# Antibody Fv variants against an HPr-rel-A system PqqD family protein

The target is the HPr-rel-A system PqqD family protein from Candidatus Accumulibacter.

Target sequence (residues unprefixed): MTRLLYRQLGDGAVVFDTANWHTHILTPAAAVIFEVFAEAGNGDAIAESRALELLREELDVDPGSPEMQQVLRSLQEMGMLAG

Starting Fv (heavy chain H:, light chain L:, each numbered sequentially): VH: QVQLQQSGPRLVRPSQTLSLTCAISGDSVSSTSAAWSWIRQSPSRGLEWLGRTLYKDSWKNDYAVSVKSRITVNPDTSRNQFTLQLNSVTPEDTALYYCARQVTRKKYRLTEFDYWGQGTLVTVSS VL: QSALTQPASVSGSPGQSITISCTGTSSNDKLFNSVSWYQQHPDKAPKVLLYEATKRASGVSSRFSGSKSGNTASLTISGLQAEDQADYHCSSIEGPHKWVFGGGTKLTVL

Structure prediction before any mutation:
């Protein structure tokens, strides 16, 4: 995904969005999720249904929790999710 | 049955490079369902994951932040082994070093260390 | 600062059940269920007991069971035996491509 420049920093990550020149600081959990979604999409956004599947199957995480919903909103703003 | 056999020197001087080798039998270092890790244990820090090498479309490395500037983990497919190099050691690197197989199934982040080497006590001292 | 906190020691008598806790110290652990448990006898390498919080590794007795609630995982050993006297470690993912171990728990069987 050439729009986002990702670099691990400490236990989390930093992402620079080249489309709008924003910098995002990712918690360790958000960074893990970012990497899973980026790998699955291979440079493209992934469908929300696929993202939910990955959270349950790859990470064994409840997508409905408030913490996870906040992470998903952030990733959507970065263009990681389609629809 | 997977077995991991460690070798390497037990005494290293400060500022030198610690080098250890882990030979694998019963599996391949290039297996796409495993990663190959180094873990150390000391009384003050307990068990500490250091880093790994794994093959997923290409060879990849992951390293703990605490050692990232000094560590290299390399596979050797011809000998079916992997190595640890830790540069610029200090007495704080004195520890019992283990190699371990880390299972990387479809859920590669839901992993465990299911086979361990016998351990090598490395002392860093003048 | 360990991301996983375990009690330093626990004890029990033969035949009893004991539980060892492993608690995440950050909100990150509420998002991941990748806890594994290891038994380590003196002068031996750790041996995996449980993975994915509740699943037993091959050959592990059903006396060992695991659970997870919120940010705390638990290892329960039922029908305690003398050979269970050992150190017990939990492990989990801490961040991208990074794993952490708890400080360890020494189990004494009295």
């Amino acid at each position: 995904m050439t729009r986002l420049l990702y670099r691990q920093l400490g236990d989390g990550a930093v992402v620079f969005d080249t489309a709008n020149w924003h910098t995002h600081i990712l918690t360790p959990a958000a960074a893990v999720i970012f990497e899973v979604f980026a790998e699955a999409g291979n440079g493209d956004a992934i469908a929300e249904s696929r993202a939910l599947e990955l959270l349950r199957e790859e990470l064994d995480v409840d997508p409905g929790s408030p913490e996870m919903q906040q992470v998903l909103r952030s990733l959507q703003e970065m263009g990681m999710l389609a629809g | 049955q997977v077995q991991l056999q460690q070798s390497g020197p037990r005494l290293v001087r400060p500022s030198q490079t610690l080098s250890l080798t882990c030979a694998i039998s019963g599996d391949s270092v290039s297996s796409t369902s495993a990663a190959w890790s180094w873990i150390r244990q000391s009384p003050s820090r307990g068990l500490e994951w250091l880093g790994r090498t794994l093959y997923k479309d290409s060879w990849k490395n992951d390293y703990a932040v605490s050692v990232k500037s000094r560590i290299t983990v390399n596979p050797d497919t011809s000998r079916n082994q992997f190595t640890l190099q830790l540069n610029s050691v200090t007495p704080e690197d004195t520890a019992l070093y283990y190699c371990a197989r880390q299972v990387t199934r479809k859920k590669y982040r839901l992993t465990e260390f299911d086979y361990w080497g016998q351990g090598t006590l490395v002392t860093v001292s003048s | 600062q360990s991301a996983l906190t375990q009690p330093a020691s626990v004890s029990g008598s033969p035949g009893q059940s004991i539980t060892i806790s492993c608690t995440g110290t950050s909100s990150n652990d509420k998002l991941f269920n990748s806890v594994s448990w290891y038994q380590q006898h003196p002068d031996k390498a750790p041996k995996v007991l449980l993975y994915e919080a509740t699943k037993r590794a091959s050959g592990v007795s059903s006396r060992f069971s695991g659970s997870k609630s919120g940010n705390t995982a638990s290892l329960t050993i039922s029908g305690l035996q003398a050979e269970d006297q050992a150190d017990y470690h939990c492990s989990s993912i801490e961040g991208p491509h990074k794993w952490v171990f708890g400080g360890g728990t020494k189990l004494t069987v009295l």

All structures and outcomes described here are computed predictions, unverified by measurement.

(1) The starting Fv is the template, the best design so far. The first mutant combines H:K106G and L:N33D. H:K106, in CDR-H3, forms a salt bridge with target E57, and L:N33, in CDR-L1, hydrogen-bonds to D60. The mutant looks like a step backward in predicted binding, and no reliable pose emerges. Aspartate may repel D60, or glycine may loosen the loop, but the two effects cannot be separated.

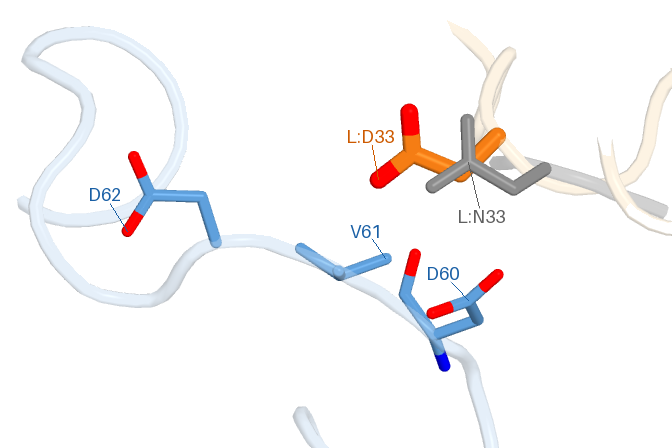
L:N33D is shown near target D60, V61 and D62, with the old side chain gray, the new one orange and target residues blue. In every panel, a dashed line is a polar contact in that particular model; the text counts only contacts that most of the models share.

(2) L:N33R puts a positive charge in place of the asparagine that bonds to D60. According to the structural model, binding is essentially unaffected, and the template stays. The arginine only grazes D60 and V61, and H:R109 loses contact with L59. An opposite charge nearby seems to offer little unless it actually pairs.

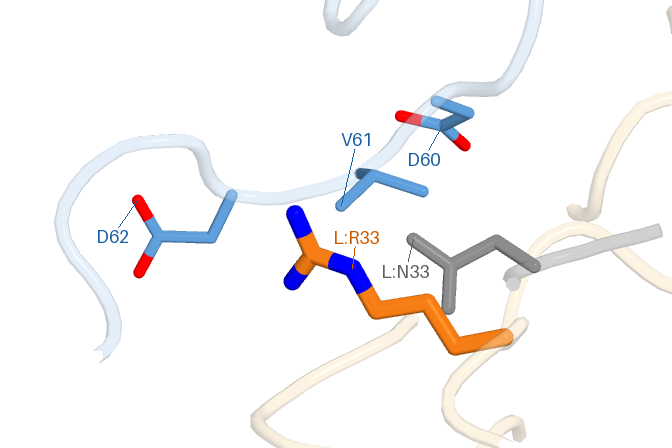
L:N33R is shown beside target D60, V61 and D62.

(3) L:F32I replaces a CDR-L1 ring that rests against the nonpolar A29, V32, L59 and V61. Predicted affinity shows no real departure from the template, which is kept. Isoleucine makes no consistent contact, and H:Y108 takes over from H:R109 against V36. The ring appears dispensable despite its many neighbours.

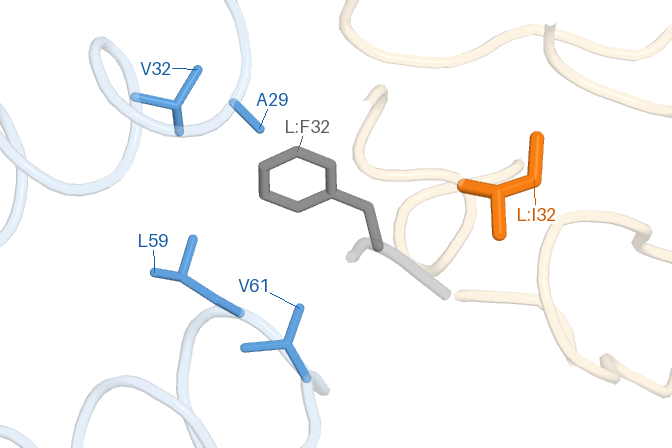
L:F32I is shown with target A29, V32, L59 and V61.

(4) H:K106T removes the lysine that pairs with E57. The mutant is expected to bind much as before and is not adopted. Threonine just brushes E58, L:K98 meets D11, and H:Y108 again displaces H:R109 at V36. Either the salt bridge contributes little or these shifts offset its loss.

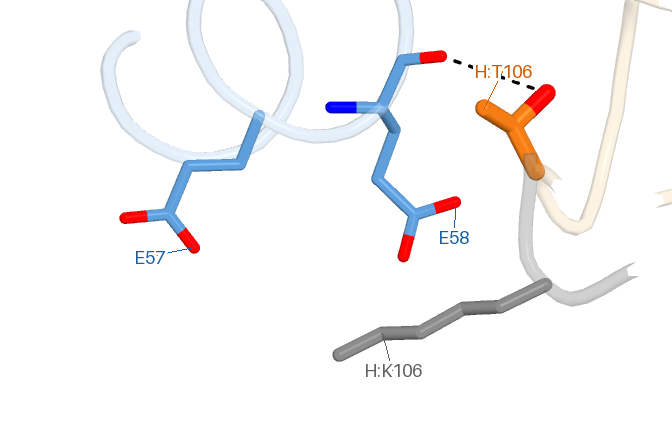
H:K106T is shown near target E57 and E58.

(5) L:L31I moves the branch point of a CDR-L1 side chain lying against A29 and M68. In the model, the binder is about as sticky as before, so the template stands. Isoleucine touches V61 and E67 instead, and H:R109 leaves L59. This looks like an even trade of packing partners.

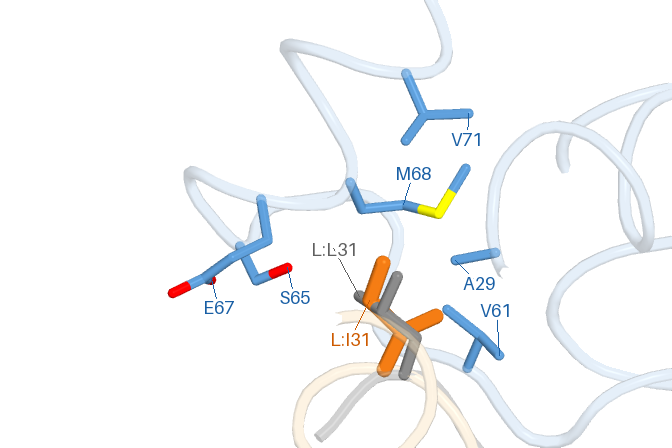
L:L31I is shown among target A29, V61, E67 and M68.

(6) H:K107H in CDR-H3 comes with L:G95M and L:P96I in CDR-L3. H:K107 grazes E58, L:G95 skims D11, P28 and V32, and L:P96 sits against A31, V32 and E35 on a target helix. The prediction is a step backward, and the mutant is dropped. With no dependable pose, contacts cannot explain why. Replacing adjacent glycine and proline residues may disturb the turn they shape.

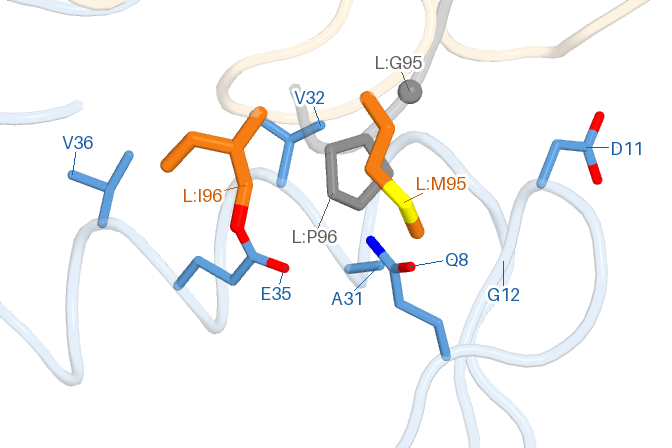
L:P96I and L:G95M are shown with target D11, A31, V32 and E35.

(7) H:L110R is combined with L:I93F and L:G95Y. H:L110, in CDR-H3, lies against E58 and D60. In CDR-L3, L:I93 lightly touches V32, and L:G95 skims D11, P28 and V32. According to the structural model, binding decreases sharply, and the template is retained. The mutant cannot be placed with confidence. Two new rings may crowd CDR-L3, although the arginine could also be responsible.

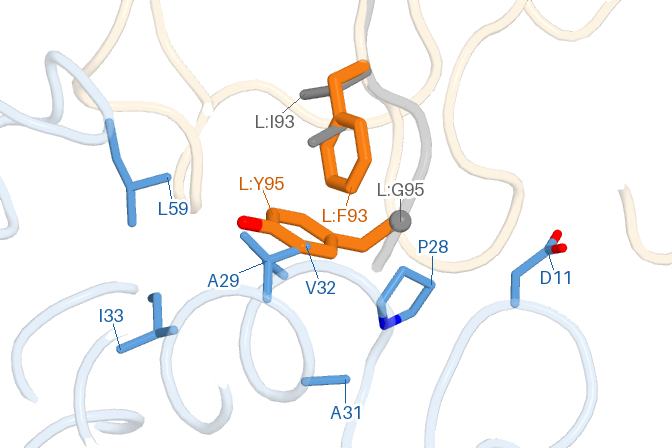
L:G95Y and L:I93F are laid onto the template's pose near target D11, P28, A31 and V32.

(8) H:R109N shortens a CDR-H3 residue that forms a salt bridge with E35 and leans on V36 and L59. Predicted affinity stays about level, and the template is unchanged. Asparagine finds no lasting partner, but H:K106 bonds to the E57 backbone and H:Y108 reaches V36 and L54. These neighbours may make up for the missing arginine.

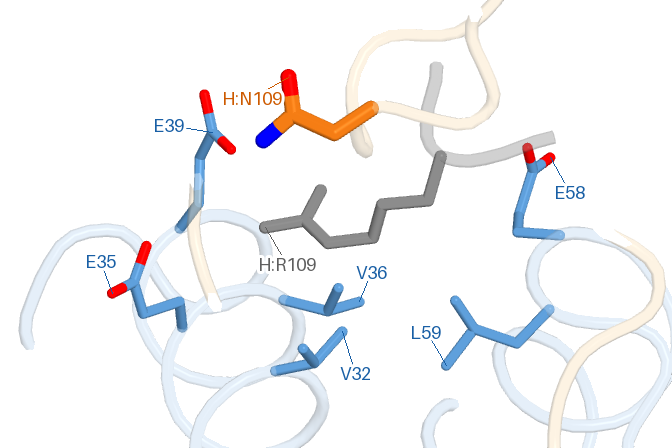
H:R109N is shown with target E35, V36 and L59.

(9) H:L110I exchanges the leucine against E58 and D60 for its isomer. The mutant is expected to bind about the same, and leucine stays. Isoleucine holds no steady contact, which suggests that this packing adds little in the current template.

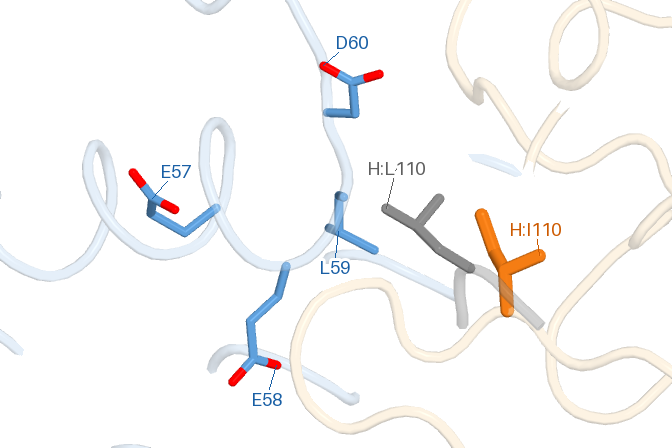
H:L110I is shown beside target E57, E58, L59 and D60.

(10) H:R109L puts a nonpolar side chain in place of the arginine that contacts E35, V36 and L59. In the model, this makes the binder stickier, and the mutant becomes the template. Leucine rests on L59, while H:K106 bonds to the E57 backbone, the H:K107 backbone bonds to E58, and H:Y108 meets V36. Asparagine also removes the charge without a gain, so the likely benefit is nonpolar packing that helps seat the loop.

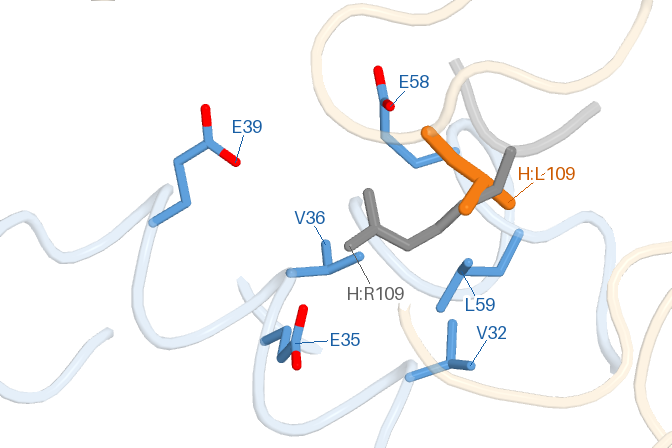
H:R109L is shown with target E35, V36, E58 and L59.

(11) L:F32I is now paired with L:E94H in CDR-L3. L:F32 contacts A29, V32, I33, L59 and V61, while L:E94 only brushes D11 and P28. The mutant looks like an improvement in predicted binding, and both replacements carry forward. Isoleucine keeps A29, L59 and V61, and histidine hydrogen-bonds to D11 and lies against P28. Elsewhere, L:K68 pairs with D60, H:L109 reaches V36, and L:N28 shifts from P28 and A29 to T27. Replacing an acid beside D11 with a hydrogen-bond donor is the plausible cause, since L:F32I alone is neutral on the earlier template, but L:E94H is not tested alone.

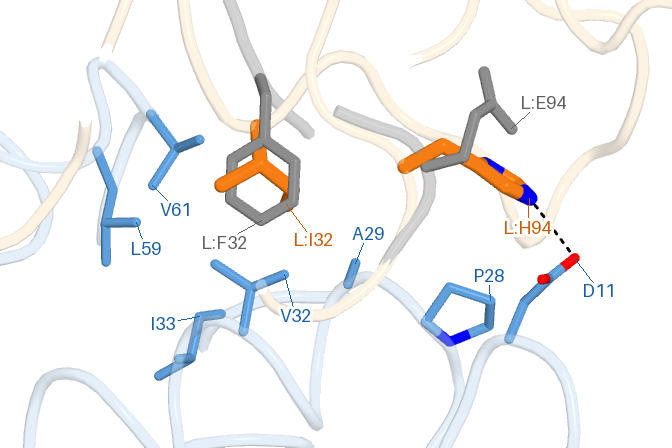
L:F32I and L:E94H are shown with target D11, P28, A29, L59 and V61.

(12) H:K107R and H:L109K come with L:N28L in CDR-L1. H:K107 sits near the like-charged R50, H:L109 covers V36 and L59, and both bond to E58 through their backbones. L:N28 touches T27. Predicted affinity declines from the template, which stays. Arginine gains a salt bridge with E39, but H:K109 and L:L28 scarcely reach the target, and the H:K106 bond to E57 disappears, along with packing at A40 and Q8. Lost nonpolar contact may outweigh the new charge pair.

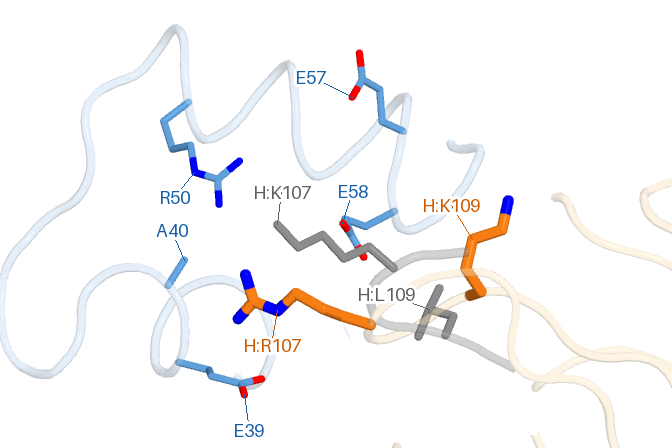
H:L109K and H:K107R are shown near target E39, R50 and E58, with the template laid onto the mutant's pose.

(13) H:Y108F in CDR-H3 joins L:P96N and L:K98D in CDR-L3. H:Y108 contacts V36, E39, A40, L54 and E58. L:P96 sits against Q8, A31, V32 and E35, and L:K98 hydrogen-bonds to Q8. The mutant is expected to bind far worse and is set aside. No trustworthy pose is available to explain it. Losing the proline and adding an acid near an acidic surface are both suspects, and the missing hydroxyl may matter too.

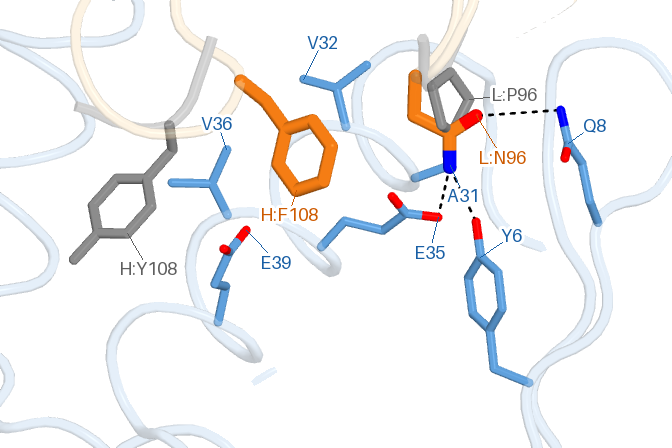
H:Y108F and L:P96N are shown with target Q8, V32, E35, V36 and E39.

(14) H:Y108K and H:L109H are combined with L:H97K in CDR-L3. H:Y108 spans V36, E39, A40, L54 and E58, H:L109 covers V36 and L59, and L:H97 hydrogen-bonds to E35. In the model, the binder becomes stickier, and all three enter the template. H:K108 forms a salt bridge with E39, L:K97 forms one with E35, and H:H109 keeps V36 and L59. H:K107 and H:L110 gain packing along E57 to D60 as H:K106 loses contacts there. Pairing two acids one helical turn apart, while keeping the nonpolar patch covered, probably explains the gain.

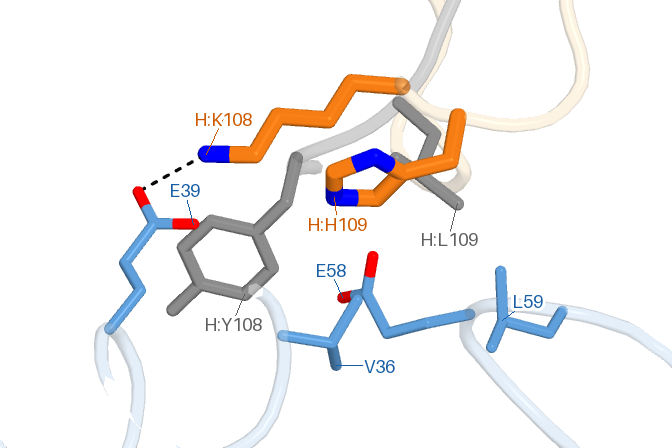
H:Y108K and H:L109H are shown near target V36, E39, E58 and L59, with the earlier template laid onto the mutant's pose.

(15) H:K108Y restores tyrosine in place of the lysine paired with E39. This looks like a step backward in predicted binding, so lysine stays. Tyrosine only grazes E39 and E58 and does not recover its former packing. The reversal isolates H:K108 as useful in this template, probably through its salt bridge.

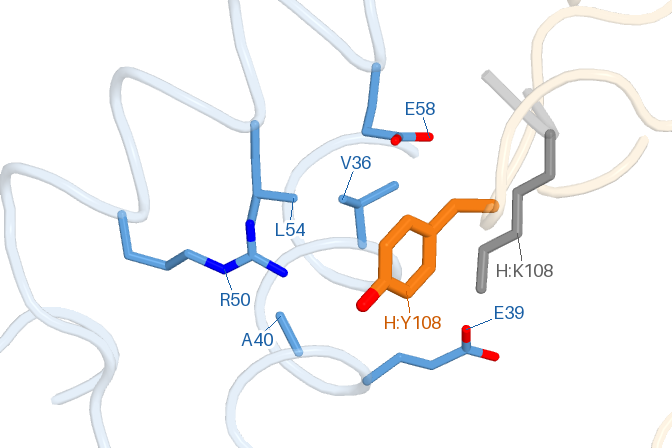
H:K108Y is shown near target V36, E39 and E58, with the template laid onto the mutant's pose.

The best design is mutant 14, which differs from the start by H:Y108K, H:R109H, L:F32I, L:E94H and L:H97K. It is predicted to bind far better than the start, with moderate confidence in the modelled interface.

Final Fv: VH: QVQLQQSGPRLVRPSQTLSLTCAISGDSVSSTSAAWSWIRQSPSRGLEWLGRTLYKDSWKNDYAVSVKSRITVNPDTSRNQFTLQLNSVTPEDTALYYCARQVTRKKKHLTEFDYWGQGTLVTVSS VL: QSALTQPASVSGSPGQSITISCTGTSSNDKLINSVSWYQQHPDKAPKVLLYEATKRASGVSSRFSGSKSGNTASLTISGLQAEDQADYHCSSIHGPKKWVFGGGTKLTVL

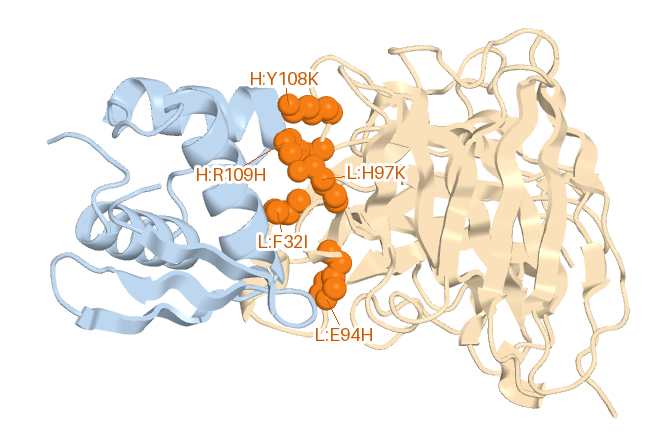
The whole final complex is shown with the target pale blue, the binder pale orange and side chains that differ from the start as orange spheres.

The predictions favor a binder that covers the target's nonpolar patch and pairs with the acids around it. The best-supported choices are lysine at H:108, facing E39, and an uncharged side chain at H:109 large enough to reach L59, either leucine or, in combination, histidine. L:K97 at E35 and L:H94 at D11 fit the same pattern, though neither is isolated. L:L31, L:I32 and L:P96 cover A29, A31, V32 and M68, while L:K30, L:K68 and L:K98 engage E67, D60 and Q8, respectively.

Positive charge alone is not favored: arginine adds nothing at L:33 and trails leucine at H:109. The predictions also discourage new acids at L:33 or L:98, bulky replacements for L:G95, and loss of L:P96, although each of these cautions rests on mutants with several replacements.